The target is the PRC barrel domain of ribosome maturation factor RimM from Chromohalobacter salexigens.

Target sequence: PGDYYWYQLEGLRVETLDGECLGQVNYLFETGANDVLVIRPSEASLDERERLLPFLPDDVIRQVDLDAGRMIVDWDPEF

Starting antibody Fv, numbered sequentially along each chain: VH: QVQLQESGPGLVKPSQTLSLTCSFSGFSISTNLDIYGWIRQPSGKGLEWLAYILFEPNTGYNPSLKSRLTISKDTSKNQVSLKITSVTAADTAVYFCARLDGGLIDYWGQGTLVTVSS VL: DIQMTQSTSSLSASVGDRVTITCRASQRIGRLLAWYQQKPGKAVKLLIYYASNLESGVPSRFSGSGSGTDYTLTISSLQQEDFATYFCQQFLRLPFTFGQGTKLEIK

In silico complex, binder last:
């Protein structure tokens, strides 16, 4: 419930609230403010953009489903 | 110390292209983990976000100006640039470059005034 | 677009006063809100990120609160150097947008 090891998040398919695929979690890194997810594009993704999402449970990260291999995010697909 | 410094023409005539450059010191922009952007402020008015770049082609623009804006990154010069085509008096503003962390602006440049006048 | 409203454009106060500046978003933005300080001739400075987190090097008299759509910046005991213009910014959705600013002036 918001407490995940980074290896558990790697490879998860990342989708917006509207079902748009952003790609898959490649890796994470730490900033002074928050952990950041690096999302690599995948064959199913909306475009070929790499994206940086702040790992903020409830605000940005709305669901993590490790069994389904999916993460749902509240994120602008254009960013 | 991280420092961002804008440079620009000061004065531009209507219909010309405005070109701005942001030079960075204290770190290298060659990493692909930092996001850079531009914000402007017309005299006595609010701030307006213009553009970001992570690395090409991962760029984005304010929709109200999207057709006139181009942001680019030159890692060999440690610079980020913004072009605004077909300028009018409405483009007169102080222009700031910025470094972003997921949309959060953690460093701002000092700002450079650009005046569009005949 | 998400509109950010700072209903007070100018506020007068004295050194030592407790000052509150408000910001309202046109839709829920959660904690993806920042506060900035702008002084003439100086670079704009980040004060508060994620609505309530104090940026390193910012004096503890500054604090932020709020979630959802309503946010405040509070200066608990105003100092001479705090006279400036303060902006909120949402960074949930493009285009990222700012409040129009609240200018804090000496009384």
């Amino acid at each position: 419930p918001g407490d995940y090891y980074w290896y558990q998040l790697e490879g998860l398919r990342v989708e917006t609230l509207d079902g748009e695929c952003l790609g898959q979690v490649n890796y994470l890194f730490e900033t002074g403010a928050n952990d950041v997810l690096v999302i690599r594009p995948s064959e199913a993704s909306l475009d070929e953009r790499e994206r940086l999402l702040p790992f903020l449970p409830d605000d940005v990260i709305r669901q993590v489903d490790l069994d389904a291999g999916r993460m749902i995010v509240d994120w602008d697909p254009e960013f | 110390q991280v420092q961002l410094q804008e440079s620009g023409p000061g004065l531009v005539k209507p219909s010309q292209t405005l070109s701005l450059t942001c030079s960075f010191s204290g770190f290298s922009i060659s990493t692909n983990l930092d996001i850079y952007g531009w914000i402007r402020q017309p005299s006595g008015k609010g701030l307006e976000w213009l553009a970001y770049i992570l690395f090409e082609p991962n760029t984005g623009y304010n929709p109200s100006l999207k057709s006139r804006l181009t942001i680019s990154k030159d890692t060999s010069k440690n610079q980020v640039s913004l072009k605004i085509t077909s300028v009018t008096a409405a483009d007169t503003a102080v222009y700031f470059c910025a470094r972003l962390d997921g949309g959060l602006i953690d460093y701002w440049g000092q700002g450079t005034l650009v005046t569009v006048s005949s | 677009d998400i509109q950010m409203t700072q209903s007070t454009s100018s506020l007068s106060a004295s050194v030592g006063d407790r000052v509150t500046i408000t910001c309202r978003a046109s839709q829920r933005i959660g904690r993806l809100l920042a506060w900035y300080q702008q002084k003439p001739g100086k670079a704009v400075k980040l004060l508060i990120y994620y609505a309530s987190n104090l940026e390193s090097g910012v004096p503890s008299r500054f604090s932020g609160s709020g979630s959802g759509t309503d946010y405040t910046l509070t200066i608990s005991s105003l100092q001479q150097e705090d006279f400036a213009t303060y902006f909120c910014q949402q960074f949930l959705r493009l285009p990222f947008t700012f409040g129009q600013g609240t200018k804090l002036e000496i009384k």

Every structure and every effect on binding below is a computed prediction, and none is a measurement.

## Mutant 1: VH I35L

Problem: VH I35, in CDR-H1, rests against target L52 and F79. Is the I35L mutant predicted to bind more tightly or more loosely than the starting design, our first incumbent?

Solution: More loosely, by prediction, so the incumbent stays. The mutant has no reliable pose from which to read contacts. Leucine and isoleucine are the same size, which suggests that shape matters here.

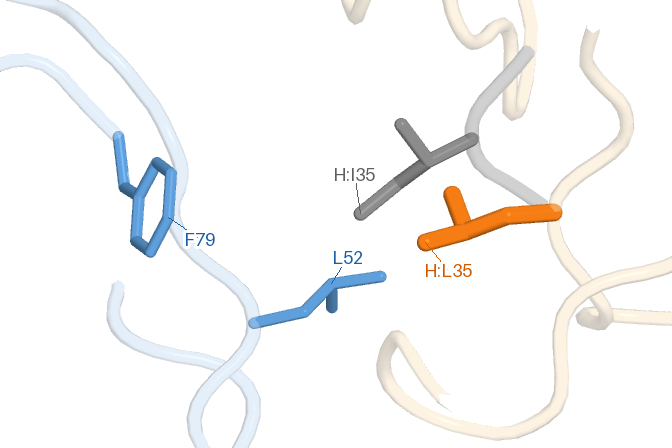
VH I35L with target L52 and F79, showing the old side chain in gray, the new one in orange and target residues in blue. Each close-up shows one of several predicted models, with close polar atoms joined by dashes; the text goes by what most predictions agree on, which may be fewer bonds.

## Mutant 2: VH T59E

Problem: VH T59, in CDR-H2, only grazes target R49. Does T59E compromise predicted binding?

Solution: Yes, predicted binding is compromised, and threonine stays. Glutamate might seem a natural partner for the arginine, but the modelled complex is too uncertain to show a pairing or explain the loss.

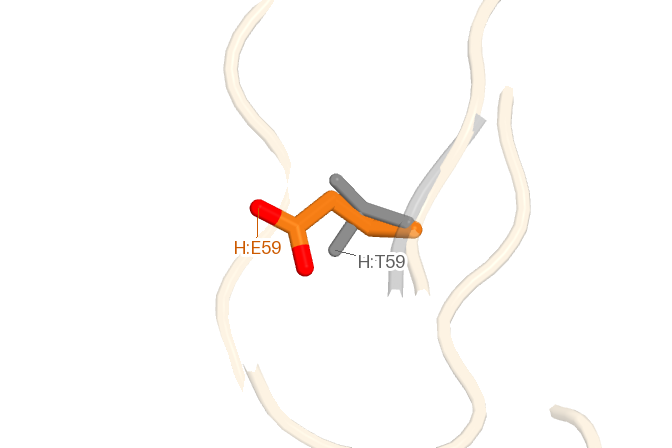
VH T59E, with the incumbent overlaid on the mutant's pose and no target residue near enough to draw.

## Mutant 3: VH P57R, VH N58S, VL L94E

Problem: In CDR-H2, VH P57 has no steady target contact, while VH N58 lies against target R49 and hydrogen-bonds to the E50 backbone. VL L94, in CDR-L3, touches target D76, E78 and F79, and its backbone bonds to D76. Do P57R, N58S and L94E together outperform the incumbent?

Solution: No, the mutant is predicted to underperform and is set aside. With no dependable pose, the loss cannot be divided among the three replacements.

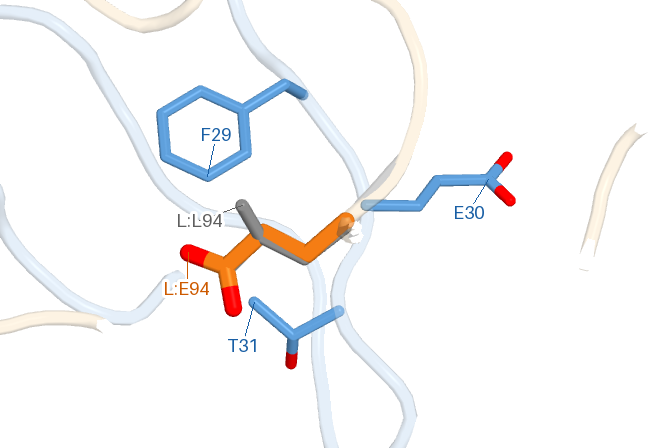
VL L94E with target F29, E30 and T31, the incumbent overlaid on the mutant's pose.

## Mutant 4: VH N58R, VL L32W, VL L94F

Problem: VL L32, in CDR-L1, touches target V60, while VH N58 meets target R49 and E50, and VL L94 meets target D76, E78 and F79. Do N58R, L32W and L94F leave the target bound more firmly?

Solution: No, it is expected to be held less firmly, and the incumbent stands. All three side chains grow, so crowding is plausible, but no trustworthy pose confirms it.

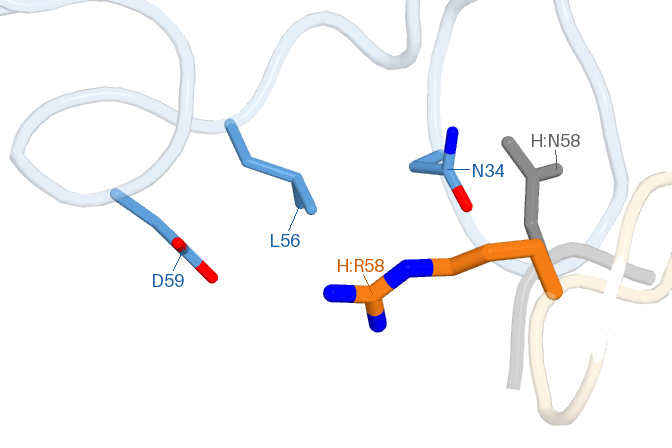
VH N58R with target N34, L56 and D59, the incumbent overlaid on the mutant's pose.

## Mutant 5: VL L94D

Problem: VL L94 sits among target D76, E78 and F79. Is it true that L94D alone leaves binding unaffected?

Solution: No, computed binding drops, so leucine stays. The new contacts are uncertain. Aspartate probably gives up nonpolar contact with target F79 while bringing negative charge toward two acidic residues, as glutamate may in mutant 3.

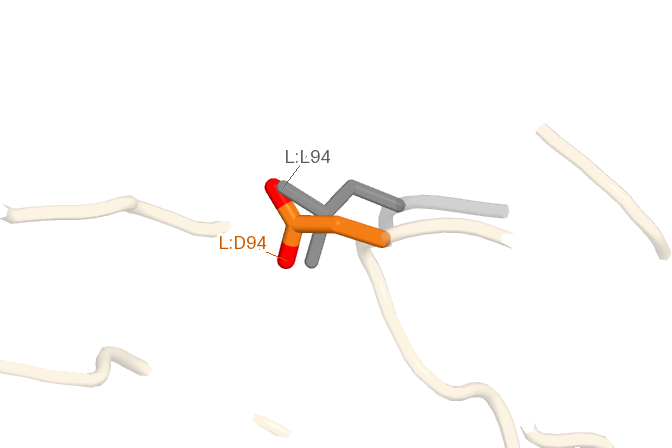
VL L94D, with the incumbent overlaid on the mutant's pose and no target residue near enough to draw.

## Mutant 6: VH N58S

Problem: VH N58 contacts target R49 and the E50 backbone. Does N58S on its own hurt binding?

Solution: Yes, in this incumbent it hurts predicted binding and is not kept. The shorter serine may hold those neighbours less well in this setting, though the pose is too doubtful to tell.

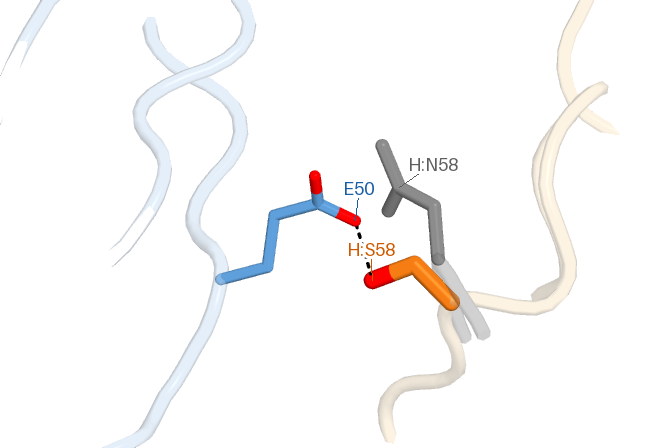
VH N58S with target E50, the incumbent overlaid on the mutant's pose.

## Mutant 7: VH I35Y, VL G30N, VL L92Y

Problem: VH I35 touches target L52 and F79. VL G30, in CDR-L1, only brushes target D59, and VL L92, in CDR-L3, scarcely reaches target D74 and D76. With I35Y, G30N and L92Y, is binding tighter or looser?

Solution: Far tighter, by prediction, and this mutant becomes the incumbent. VH Y35 keeps the old packing and adds a hydrogen bond to the target L52 backbone. VL N30 bonds to the target D59 backbone and to D74, and VL Y92 also bonds to and rests against D74. Elsewhere, VH L33 gains target V38, while VL R31 loses its backbone bond to target D59. The added hydrogen bonds probably help anchor both chains, but no single replacement can take the credit.

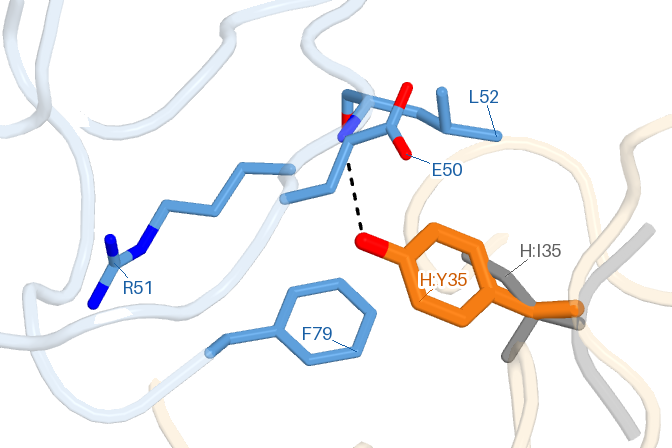
VH I35Y with target E50, R51, L52 and F79.

## Mutant 8: VL Y50W, VL Y92R, VL R93H

Problem: VL Y50, in CDR-L2, hydrogen-bonds to target N34 and touches L56. In CDR-L3, VL Y92 bonds to target D74, while VL R93 forms a salt bridge with D74 and touches D76. Do Y50W, Y92R and R93H compromise binding?

Solution: Yes, modelled binding suffers, and none is kept. VL W50 touches target L56 and bonds to D59 instead of N34, VL R92 takes over the salt bridge, and VL H93 bonds to target D76. VL Y49 gains a bond to the target A33 backbone, but VH bonds to target R49 and T31 vanish, as does VL L32's contact with target V60. The losses apparently outweigh the gains.

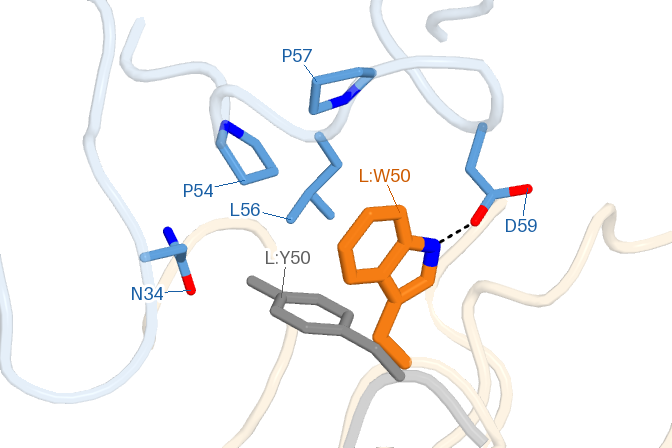
VL Y50W with target N34, P54, L56, P57 and D59.

## Mutant 9: VH G102V

Problem: VH G102, in CDR-H3, makes only glancing contact with target L52, W75 and F79. Does G102V outperform the incumbent?

Solution: Yes, it is predicted to outperform, and it is carried forward. Valine nestles against target V36, L52, P54, W75 and F79. Filling this hydrophobic hollow probably more than pays for the loss of VH L33's contacts with target V38 and L52 and of VH Y35's hydrogen bond.

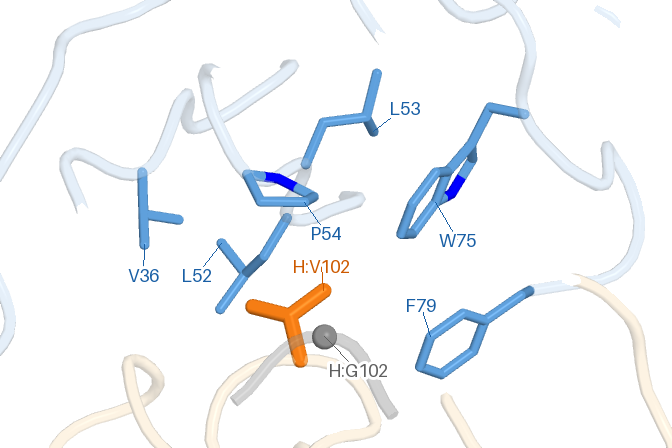
VH G102V with target V36, L52, L53, P54, W75 and F79.

## Mutant 10: VH N58S

Problem: In the present incumbent, VH N58 hydrogen-bonds to target R49 and the E50 backbone. Does N58S leave the target bound more firmly?

Solution: Yes, more firmly in the prediction, making this the incumbent. Serine keeps only the bond to the target E50 backbone, but VH L54 now touches E50, and VH L33 and Y35 recover their packing and hydrogen bond, respectively, with target L52. The smaller residue may let its neighbours settle. Since the same replacement loses in mutant 6, its benefit seems to depend on the changes adopted in between.

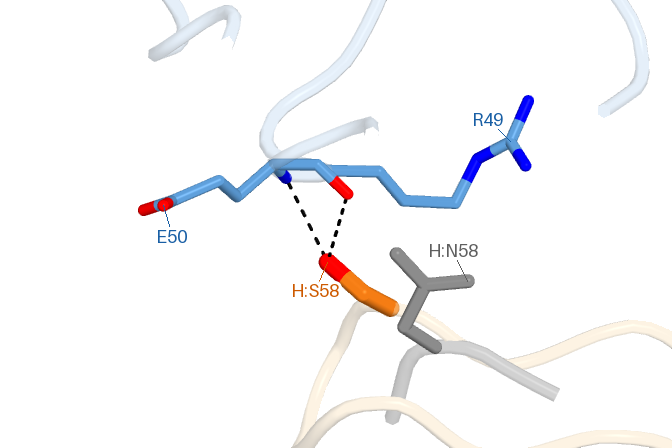
VH N58S with target R49 and E50.

## Mutant 11: VH F55N

Problem: VH F55, in CDR-H2, leans on target E50. Is it true that F55N leaves binding unaffected?

Solution: Yes, predicted binding is essentially unaffected, and the incumbent stays. Asparagine hydrogen-bonds to target E50. VH Y52 gains a bond to the target E78 backbone and VH L54 reaches target R51, while VH L33 loses target F29. The exchange appears roughly even.

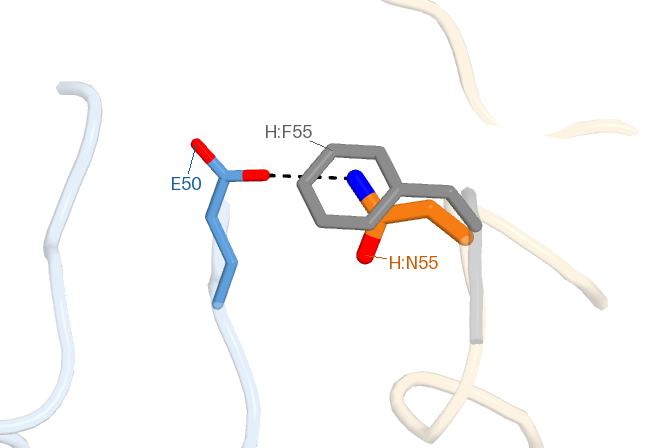
VH F55N with target E50.

## Mutant 12: VH D101N

Problem: VH D101, in CDR-H3, touches and hydrogen-bonds to target T31. Does D101N hurt binding?

Solution: No, computed binding is essentially unchanged, and aspartate is retained. Asparagine also bonds to target T31, suggesting that this contact does not require a charge.

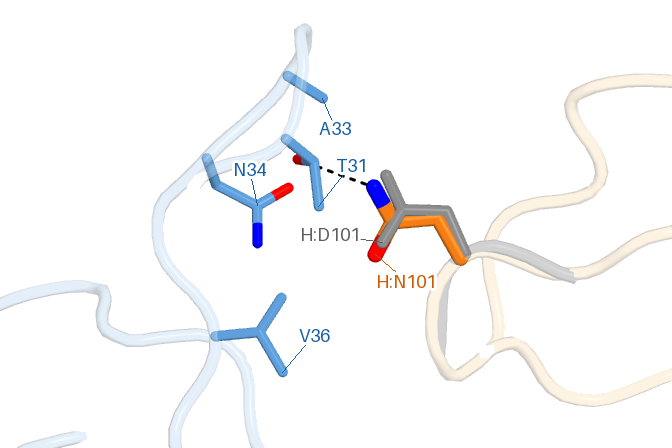
VH D101N with target T31, A33, N34 and V36.

## Mutant 13: VL L32F

Problem: VL L32 sits against target V60. Does the L32F mutant bind more tightly or more loosely than the incumbent?

Solution: It is expected to bind more loosely, so leucine stays. Phenylalanine leaves target V60 for D74 and W75. Despite some new packing elsewhere, VL N30 loses its bond to the target D59 backbone, and VH V102 and L54 lose target F79 and E50, respectively. The ring may be too bulky, as tryptophan may be in mutant 4.

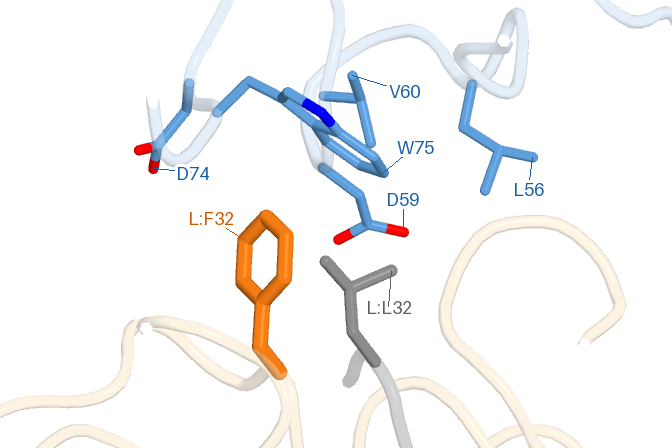
VL L32F with target L56, D59, V60, D74 and W75.

## Mutant 14: VL F96V

Problem: VL F96, in CDR-L3, lies against target F79. Does F96V compromise binding?

Solution: Yes, predicted binding is compromised, and phenylalanine stays. Valine still touches target F79, but VH Y35 no longer does, and CDR-H2 loses packing against target E48 and E50, although other contacts appear. The larger ring probably helps hold the cluster around target F79 together.

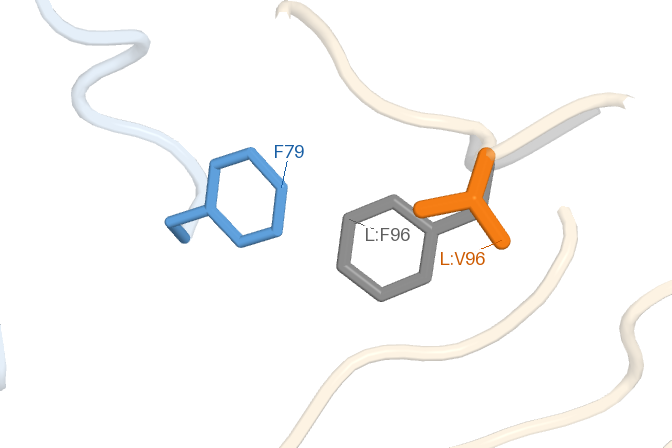
VL F96V with target F79.

## Mutant 15: VL N30Q

Problem: VL N30 hydrogen-bonds to the target D59 backbone and to D74. Does N30Q outperform the incumbent?

Solution: No, they are predicted to perform alike, and the incumbent remains. Glutamine only skims target D59, R62 and D74. The contacts do not explain why losing the bonds costs so little, but they may be dispensable here.

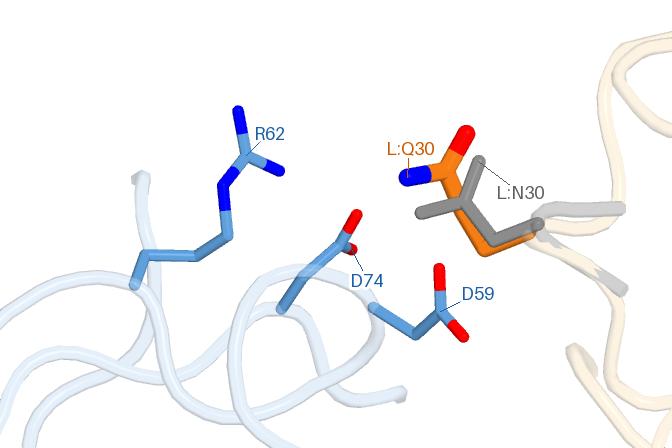
VL N30Q with target D59, R62 and D74.

## What the target wants

The best design overall is mutant 10, predicted to bind far better than the start. It carries VH I35Y, N58S and G102V with VL G30N and L92Y.

Its sequence: VH: QVQLQESGPGLVKPSQTLSLTCSFSGFSISTNLDYYGWIRQPSGKGLEWLAYILFEPSTGYNPSLKSRLTISKDTSKNQVSLKITSVTAADTAVYFCARLDVGLIDYWGQGTLVTVSS VL: DIQMTQSTSSLSASVGDRVTITCRASQRINRLLAWYQQKPGKAVKLLIYYASNLESGVPSRFSGSGSGTDYTLTISSLQQEDFATYFCQQFYRLPFTFGQGTKLEIK

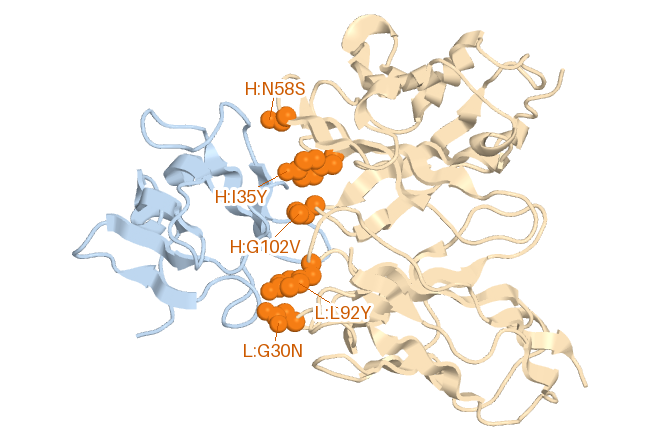
The whole final complex, with the target in pale blue, the binder in pale orange and side chains that differ from the start as orange spheres.

The predictions favor close nonpolar packing over target V36, L52, P54, W75 and F79. Valine at VH 102 and phenylalanine at VL 96 each have the support of a single replacement, as do the leucines at VL 94, beside target F79, and VL 32, beside target V60. Tyrosine at VH 35 combines packing with a bond to the target backbone, though its benefit is seen only as part of a group.

Around this core, the favored design offers hydrogen-bonding side chains: VL Y92 to target D74, VL Y50 to target N34, and VH S58 to the target E50 backbone, with serine preferred only once the other replacements are present. There is latitude at VH 55 (phenylalanine or asparagine), VH 101 (aspartate or asparagine) and VL 30 (asparagine or glutamine).

The predictions disfavor acidic residues at VL 94 and VH 59, leucine at VH 35, an aromatic ring at VL 32, and shrinking VL 96 to valine.